# A helical minibinder against an RpiB-family sugar-phosphate isomerase

The binder covered a largely acidic surface on a sugar-phosphate isomerase of the RpiB/LacA/LacB family, made up of a helix, a neighbouring strand and their loops. All structures and outcomes here were computed rather than measured, so any effect on binding is a prediction.

Target sequence: MKIAVGSDHAGFTFKKTVTDWLERHDYEFDDMGPYNEESVDYPDYARKVAEAVAAQQCDSGILLCGTGIGVSISANKIKGIRAALACNPEFATLARQHNNANIICFSARFTDKATIEQSLHNWFTTDFEGGRHQRRVNKIEPCC

Starting binder: GELDGLSGEERARELRKQELYRQYALIEQELNALRRQRAEFRRQRPAGAPPTPEQVAFEAASAELKAFQDAVFEAYMAVKQQ

This is the structural model for those sequences.
């Protein structure tokens, strides 16, 4: 399993919490940046992560910005992406279990270290249930 | 861009933050490369085998680079809170 990770400047501090957790738990991941000195806009990094997941170059994605809302909105514009803003660990569980979410988003301003770490644990240890949930997920992106 | 309209002290602080951020990002690119190399070492090593001297040296160098990144991060946080 390979994880794509990204943020804007507001998420930079808490992105380190995420990547340290992933390293400690032996997850393979790429930190998608930013990688230049230019001022960065959250849609650019949300798109980098979302495109890597949509192209199946990464199996899952993690995004952070100030509220998490902007990166969630931006990521969800990419075909095949189901980004979920997780305000608590139960959201991480249910996003996987019921929604087959493939990107989790966090608020850097409103989510503490313990909540991020528990949410990551729940995210990576919860399987999608399938069944009726698959039918509903299929309606998110109608064919053609 | 971000420096426009800043006082001399605010400009200097912003320049320091931008440089520390750049250093952090460059180190992260190197750490990404090392993470890929670690995965390659895992694929090559038989299950249960002890690490080779090359693998030991690799992990030591990786830990030093990570410690340097942590120090850059701490410096960034200190400037941010001025």
């Amino acid at each position: 399993m390979k994880i794509a990770v990204g943020s804007d400047h507001a998420g930079f501090t808490f992105k380190k919490t995420v990547t340290d957790w992933l390293e400690r738990h032996d997850y393979e991941f790429d930190d998608m940046g930013p990688y230049n000195e230019e001022s960065v806009d959250y849609p650019d990094y949300a798109r980098k992560v979302a495109e890597a997941v949509a192209a199946q170059q990464c199996d899952s994605g993690i995004l952070l910005c100030g509220t998490g809302i902007g990166v969630s909105i931006s990521a969800n514009k990419i075909k095949g992406i189901r980004a979920a803003l997780a305000c608590n660990p139960e959201f991480a569980t249910l996003a996987r279990q019921h929604n087959n979410a493939n990107i989790i988003c966090f608020s850097a301003r409103f989510t503490d270290k313990a909540t991020i770490e528990q949410s990551l644990h729940n995210w990576f240890t919860t399987d999608f249930e399938g069944g009726r949930h698959q039918r509903r997920v299929n309606k998110i992106e109608p064919c053609c | 861009g971000e420096l426009d309209g800043l006082s001399g002290e605010e400009r200097a602080r912003e320049l320091r933050k931008q440089e520390l951020y750049r250093q952090y990002a460059l180190i992260e690119q190197e750490l990404n490369a090392l993470r890929r190399q670690r995965a390659e070492f895992r694929r090559q090593r038989p299950a249960g085998a002890p690490p080779t001297p090359e693998q030991v040296a690799f992990e030591a160098a990786s830990a030093e680079l990570k410690a340097f990144q942590d120090a850059v991060f701490e410096a960034y946080m200190a400037v941010k809170q001025q």

On the binder's first helix, Tyr24 and Ala25 rested against target Phe12 and Tyr35, while Arg35, Arg38 and Arg42 reached target Glu23 and Asp26. The second helix laid Phe73 and Met77 over target Thr13, and paired Lys66 and Asp70 with target Asp20 and Lys16, respectively. This binder was the first working design.

## 1. N32L

The swap N32L, in the first helix, was inferior by the score. Asn32 had hydrogen-bonded to the backbone of target Asp31, and the mutant could not be placed reliably. Leucine's side chain cannot make that bond, which may explain the loss.

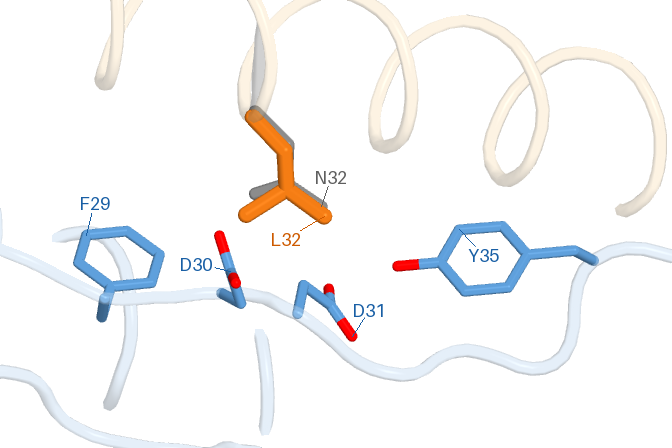
N32L overlaid on the earlier pose near target Asp31 and Tyr35, with the old side chain gray, the new one orange and target residues blue. Dashes in these pictures mark polar contacts in a single prediction; the description keeps to bonds found in a majority of the models.

## 2. E28K

E28K also scored as inferior. Binder Glu28 had lain against the like-charged target Asp31, so lysine might have seemed a natural partner, yet no dependable pose emerged. Charge alone did not explain this result.

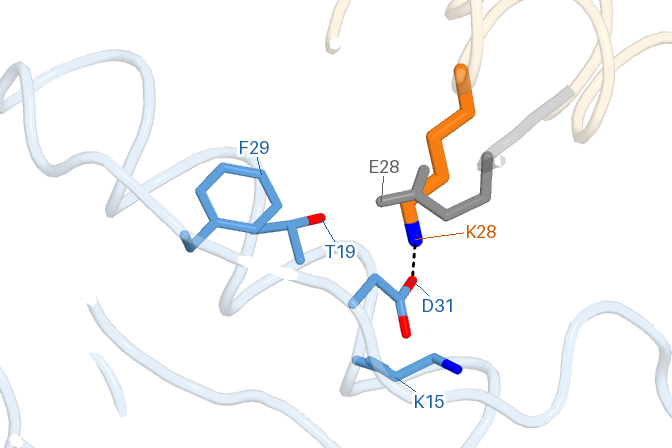
E28K with target Lys15, Thr19, Phe29 and Asp31.

## 3. R38N and D70Y

Together, R38N and D70Y were inferior by the score. They removed the charges that had bridged to target Glu23 and Lys16, respectively, and the binder's placement became uncertain. Either swap could have been responsible.

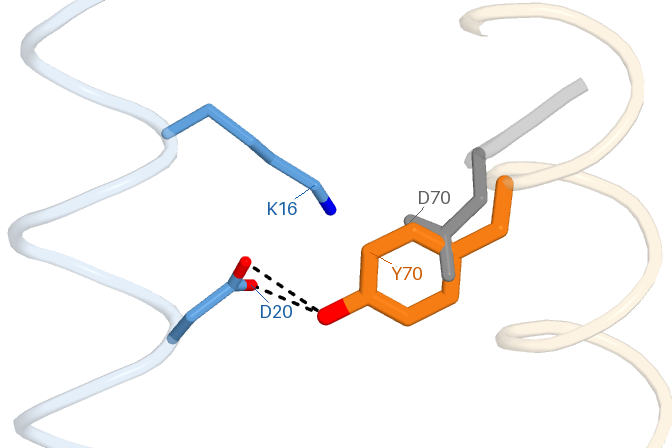
D70Y beside target Lys16 and Asp20.

## 4. Y21R

Y21R left the score about level and was not kept. Tyr21, in the first helix, had only grazed target Phe12 and Asn36. Arginine settled against Asn36, but binder Met77 lost target Thr13, perhaps cancelling the gain.

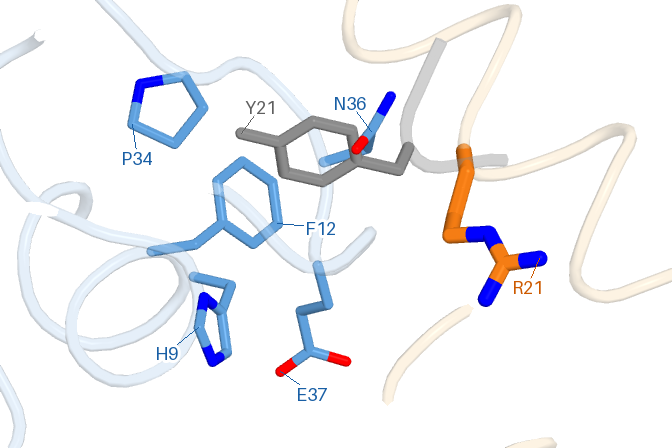
Y21R among target His9, Phe12, Asn36 and Glu37.

## 5. F73H

By the score, F73H was inferior. Phe73 had covered Thr13 and Lys16 on the target helix, and the mutant found no convincing pose. The smaller, more polar imidazole probably made a poorer cover for the nonpolar parts of those side chains.

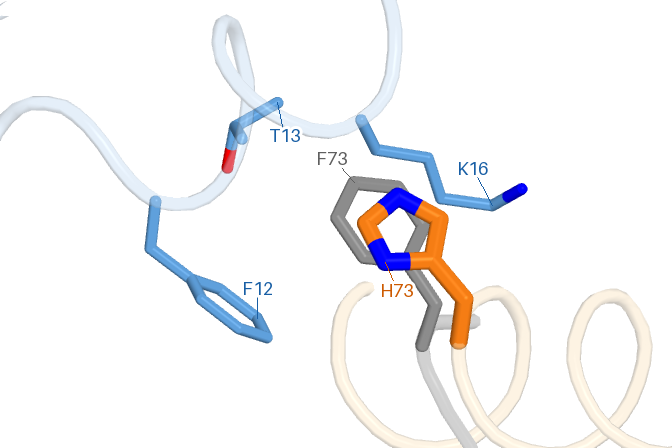
F73H with target Phe12, Thr13 and Lys16.

## 6. D70W

D70W gave an inferior score. Tryptophan removed a negative charge near target Asp20 but also gave up the salt bridge to target Lys16, and the pose was no longer trustworthy. Lost pairing, added bulk or both may have mattered.

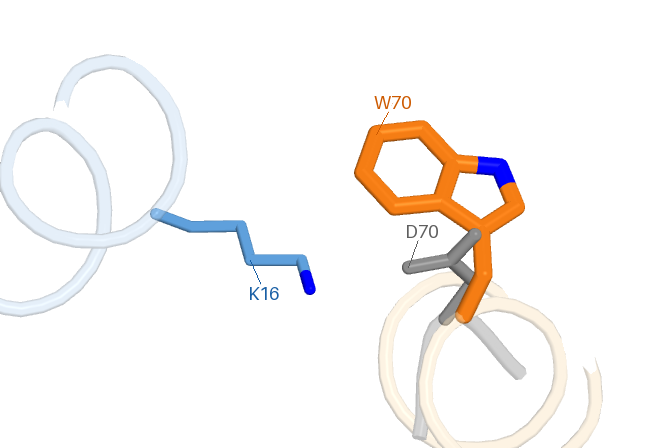
D70W next to target Lys16.

## 7. R35M and F73H

The mutant combining R35M with F73H was inferior by the score. Binder Arg35 had paired with target Glu23 and leaned on target Phe29, and methionine could not preserve the charge pair. No reliable pose remained, but F73H alone had done the same, leaving methionine's effect unresolved.

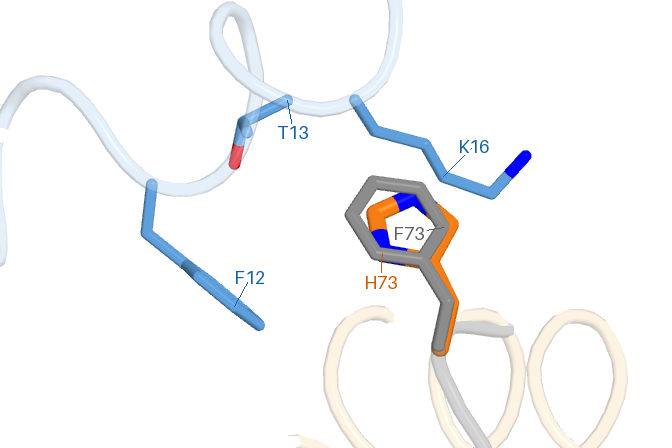
F73H overlaid on the earlier pose, with target Phe12, Thr13 and Lys16.

## 8. N32D

N32D proved inferior on scoring. The hydrogen bond to the backbone of target Asp31 gave way to an uncertain pose. Aspartate keeps asparagine's shape but lacks its donor group, and its charge was probably unwelcome beside target Asp30 and Asp31.

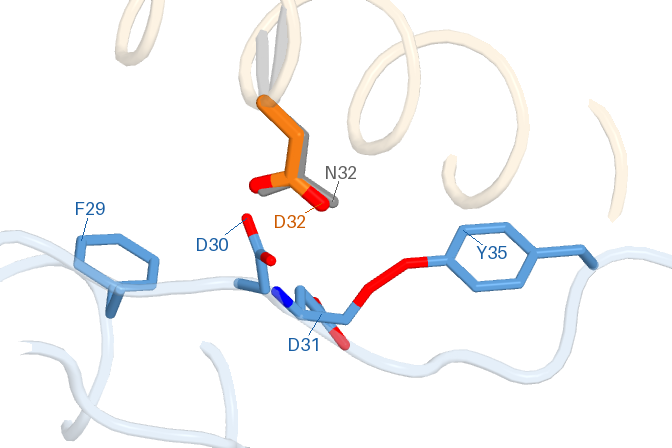
N32D superposed on the earlier pose, with target Phe29, Asp30, Asp31 and Tyr35.

## 9. Y76D

With Y76D the score was essentially unchanged, and the swap was not retained. Tyr76, on the second helix, had brushed target Phe12, whereas aspartate made no lasting contact. Binder Tyr21 and Glu14 approached target Glu38, the latter with like charge, and binder Met77 left target Thr13, to little net effect.

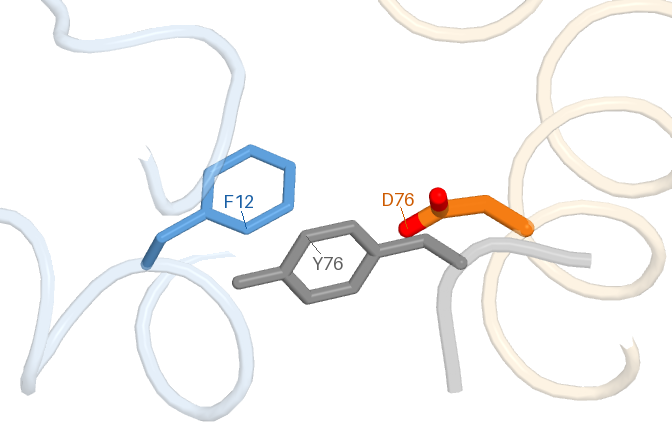
Y76D near target Phe12.

## 10. Y21L

Y21L was superior by the score and became the working design. Where tyrosine had skimmed target Phe12 and Asn36, leucine nestled against both, and binder Lys66 gained contact with target Glu23. Since arginine had engaged only Asn36 without benefit, the hydrophobic fit against Phe12 was the likelier source of improvement.

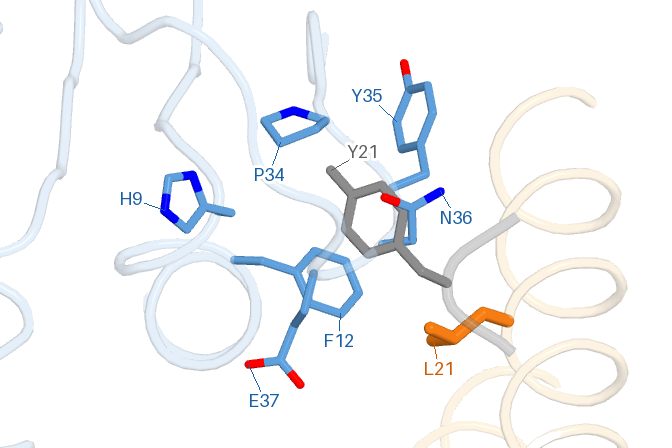
Y21L among target Phe12, Pro34, Tyr35 and Asn36.

## 11. R35Q

R35Q scored as far inferior to the new working design. Glutamine still lay on target Phe29 and hydrogen-bonded to its backbone, but the salt bridge to target Glu23 vanished, as did the one from binder Arg38. A neutral hydrogen bond apparently could not replace charge pairing around that glutamate.

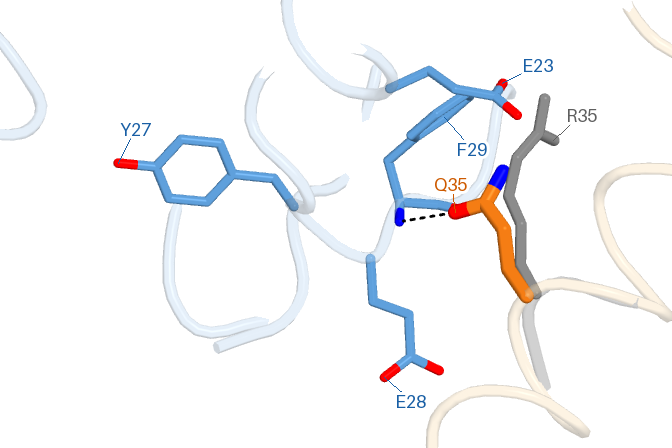
R35Q with target Glu23, Tyr27, Glu28 and Phe29.

## 12. D70E

D70E came out inferior by the score. Glutamate kept the bridge to target Lys16 and stayed near target Asp20, while binder Lys66 lost its contact with target Glu23. The extra methylene may have disturbed this charged cluster, though the residue's own contacts offered no explanation.

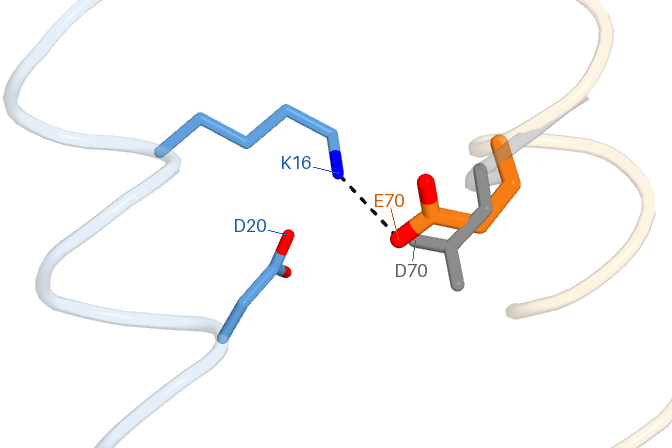
D70E beside target Lys16 and Asp20.

## 13. L26E

L26E scored on a par with the working design and was set aside. Neither side chain at this first-helix position touched the target consistently. Binder Lys66 again lost target Glu23, suggesting that this contact mattered little by itself.

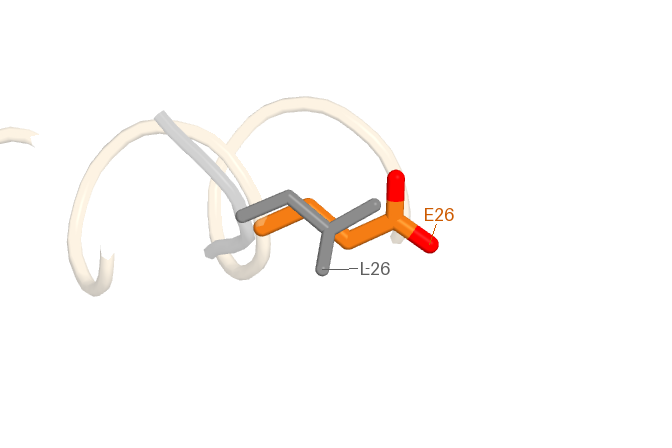
L26E, with no target residue near enough to draw.

## 14. Y24K

The score for Y24K was far inferior. In the working design, Tyr24 lay across target Phe12 and Lys16, and the mutant had no well-defined placement. Lysine presumably sacrificed aromatic packing while bringing a positive charge toward Lys16.

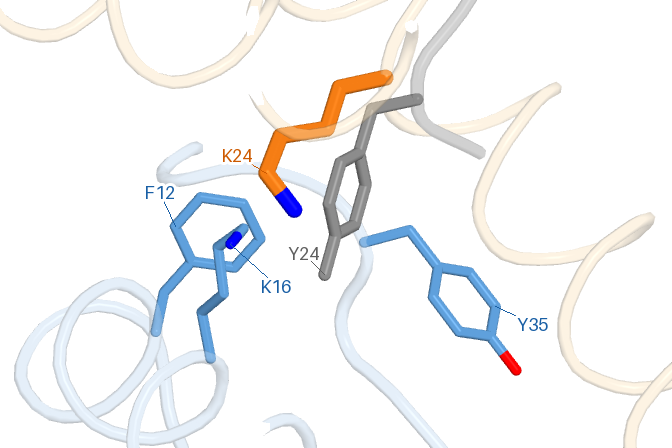
Y24K with target Phe12, Lys16 and Tyr35.

## 15. N32Q

N32Q was superior by the score and was carried forward with Y21L. By this stage, Asn32 made only glancing contact with the target. Glutamine pressed against target Asp30 and Asp31 and hydrogen-bonded to the Asp31 backbone and target Tyr35, while binder Ala39 met target Glu28. The longer side chain seemed to deliver the same amide with better reach.

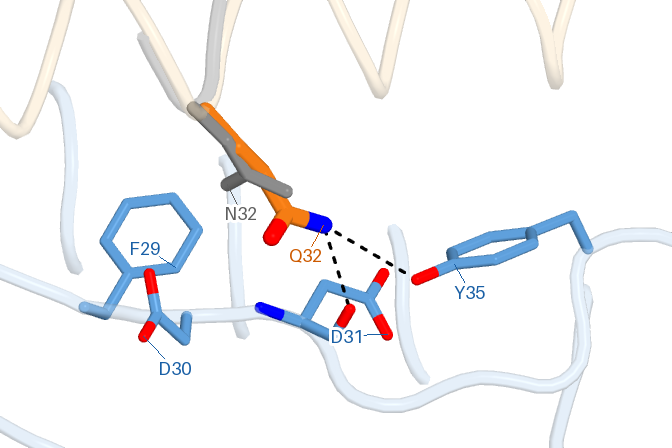
N32Q with target Phe29, Asp30, Asp31 and Tyr35.

## 16. Q69D and K80M

Pairing Q69D with K80M, both in the second helix, gave an inferior score. Asp69 bridged to target Lys16 where glutamine had made no stable contact, but Met80 only brushed target Glu37, the former salt-bridge partner of Lys80. Binder Phe73 also lost target Phe12. The losses apparently outweighed the gain, although neither swap was tested alone.

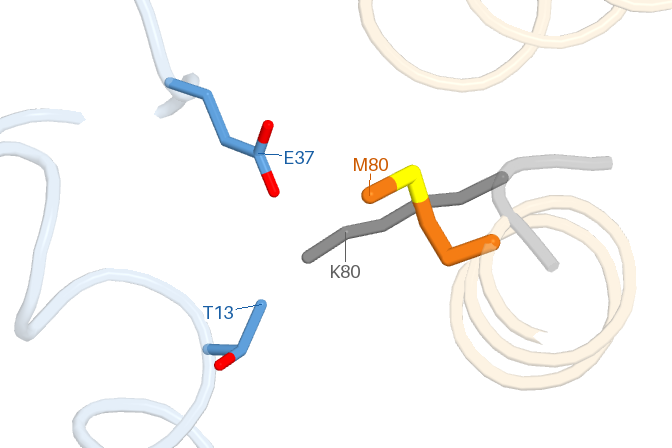
K80M near target Thr13 and Glu37.

## 17. Q32V

Q32V was inferior to the working design by the score. Glutamine's packing and hydrogen bonds dwindled to a faint touch on target Asp30, and binder Arg36 came near the like-charged target Lys2. As with leucine, the missing amide was a plausible cause.

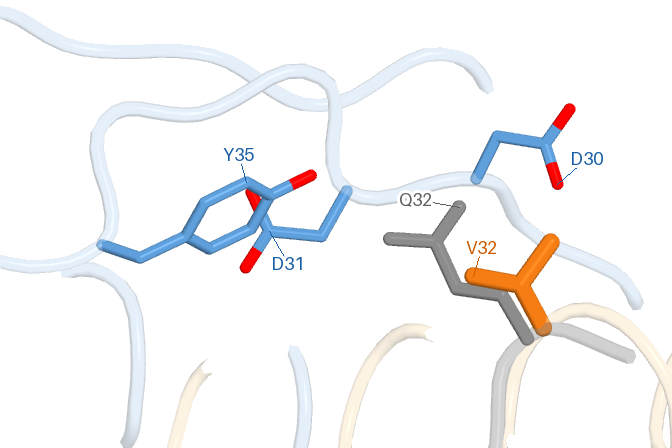
Q32V beside target Asp30, Asp31 and Tyr35.

## 18. A39T and Y76K

A39T with Y76K scored as far inferior. Ala39 had sat against target Glu28, and Tyr76 now rested on target Glu37 and hydrogen-bonded to it. The mutant could not be positioned with confidence. Threonine may have crowded its site, or lysine may have replaced the ring poorly, but the effects could not be separated.

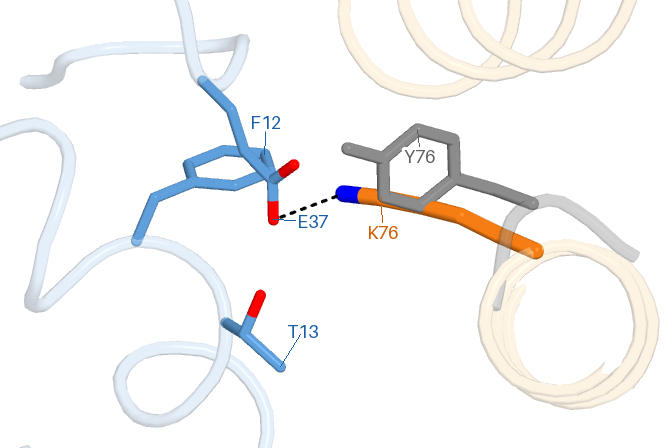
Y76K with target Phe12, Thr13 and Glu37.

## 19. E28A and A61G

E28A and A61G together were superior by the score, and both were kept. Ala28 preserved packing on target Tyr35 while shedding the negative charge near target Asp31. Binder position 61 made no persistent contact before or after. Relief of repulsion was a reasonable explanation, though neither swap was isolated.

The gain came despite apparent costs. Binder Gln32 lost its packing on target Asp31 and its bond to target Tyr35, binder Lys66 left target Glu23, and binder Arg36 approached target Lys2.

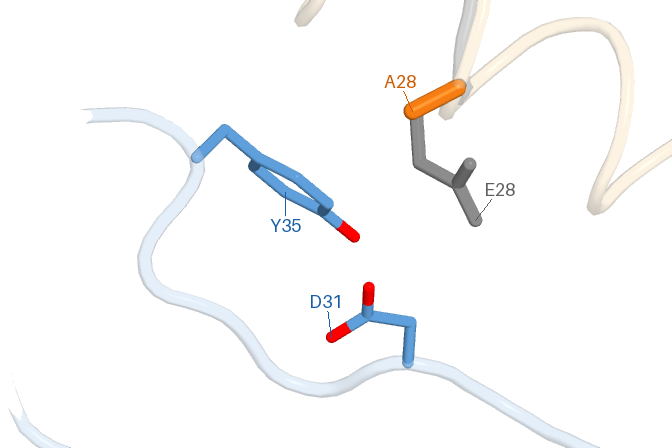
E28A beside target Asp31 and Tyr35.

## What this target wants from a binder

The best design was mutant 19, carrying Y21L, E28A, N32Q and A61G. It was far superior to the start by the score, with a confidently predicted interface.

Final binder: GELDGLSGEERARELRKQELLRQYALIAQELQALRRQRAEFRRQRPAGAPPTPEQVAFEAGSAELKAFQDAVFEAYMAVKQQ

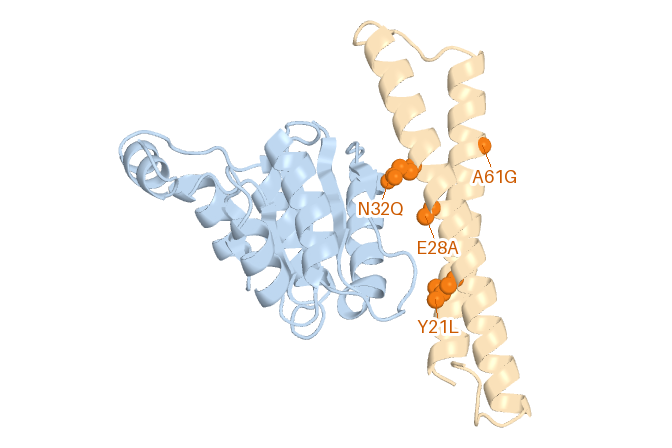
The final complex, with the target pale blue, the binder pale orange and side chains that differ from the start as orange spheres.

On the binder's first helix, the predictions favored leucine at 21 and tyrosine at 24 against target Phe12, and glutamine at 32 to reach the backbone of target Asp31. Arginine at 35 was strongly preferred to glutamine, joining Arg38 and Arg42 opposite target Glu23 and Asp26. Alanines at 25 and 28 fitted against target Tyr35, though Ala28 was tested only alongside Gly61.

On the second helix, they favored phenylalanine at 73 over the target helix and a short acid at 70 facing target Lys16. Binder Tyr76 and Lys80 engaged target Glu37, but the evidence for keeping them came only from paired swaps.

The predictions argued against nonpolar or acidic residues at binder position 32, lysine at 24 or 28, histidine at 73, longer side chains at 70, and removing the positive charges facing target Glu23.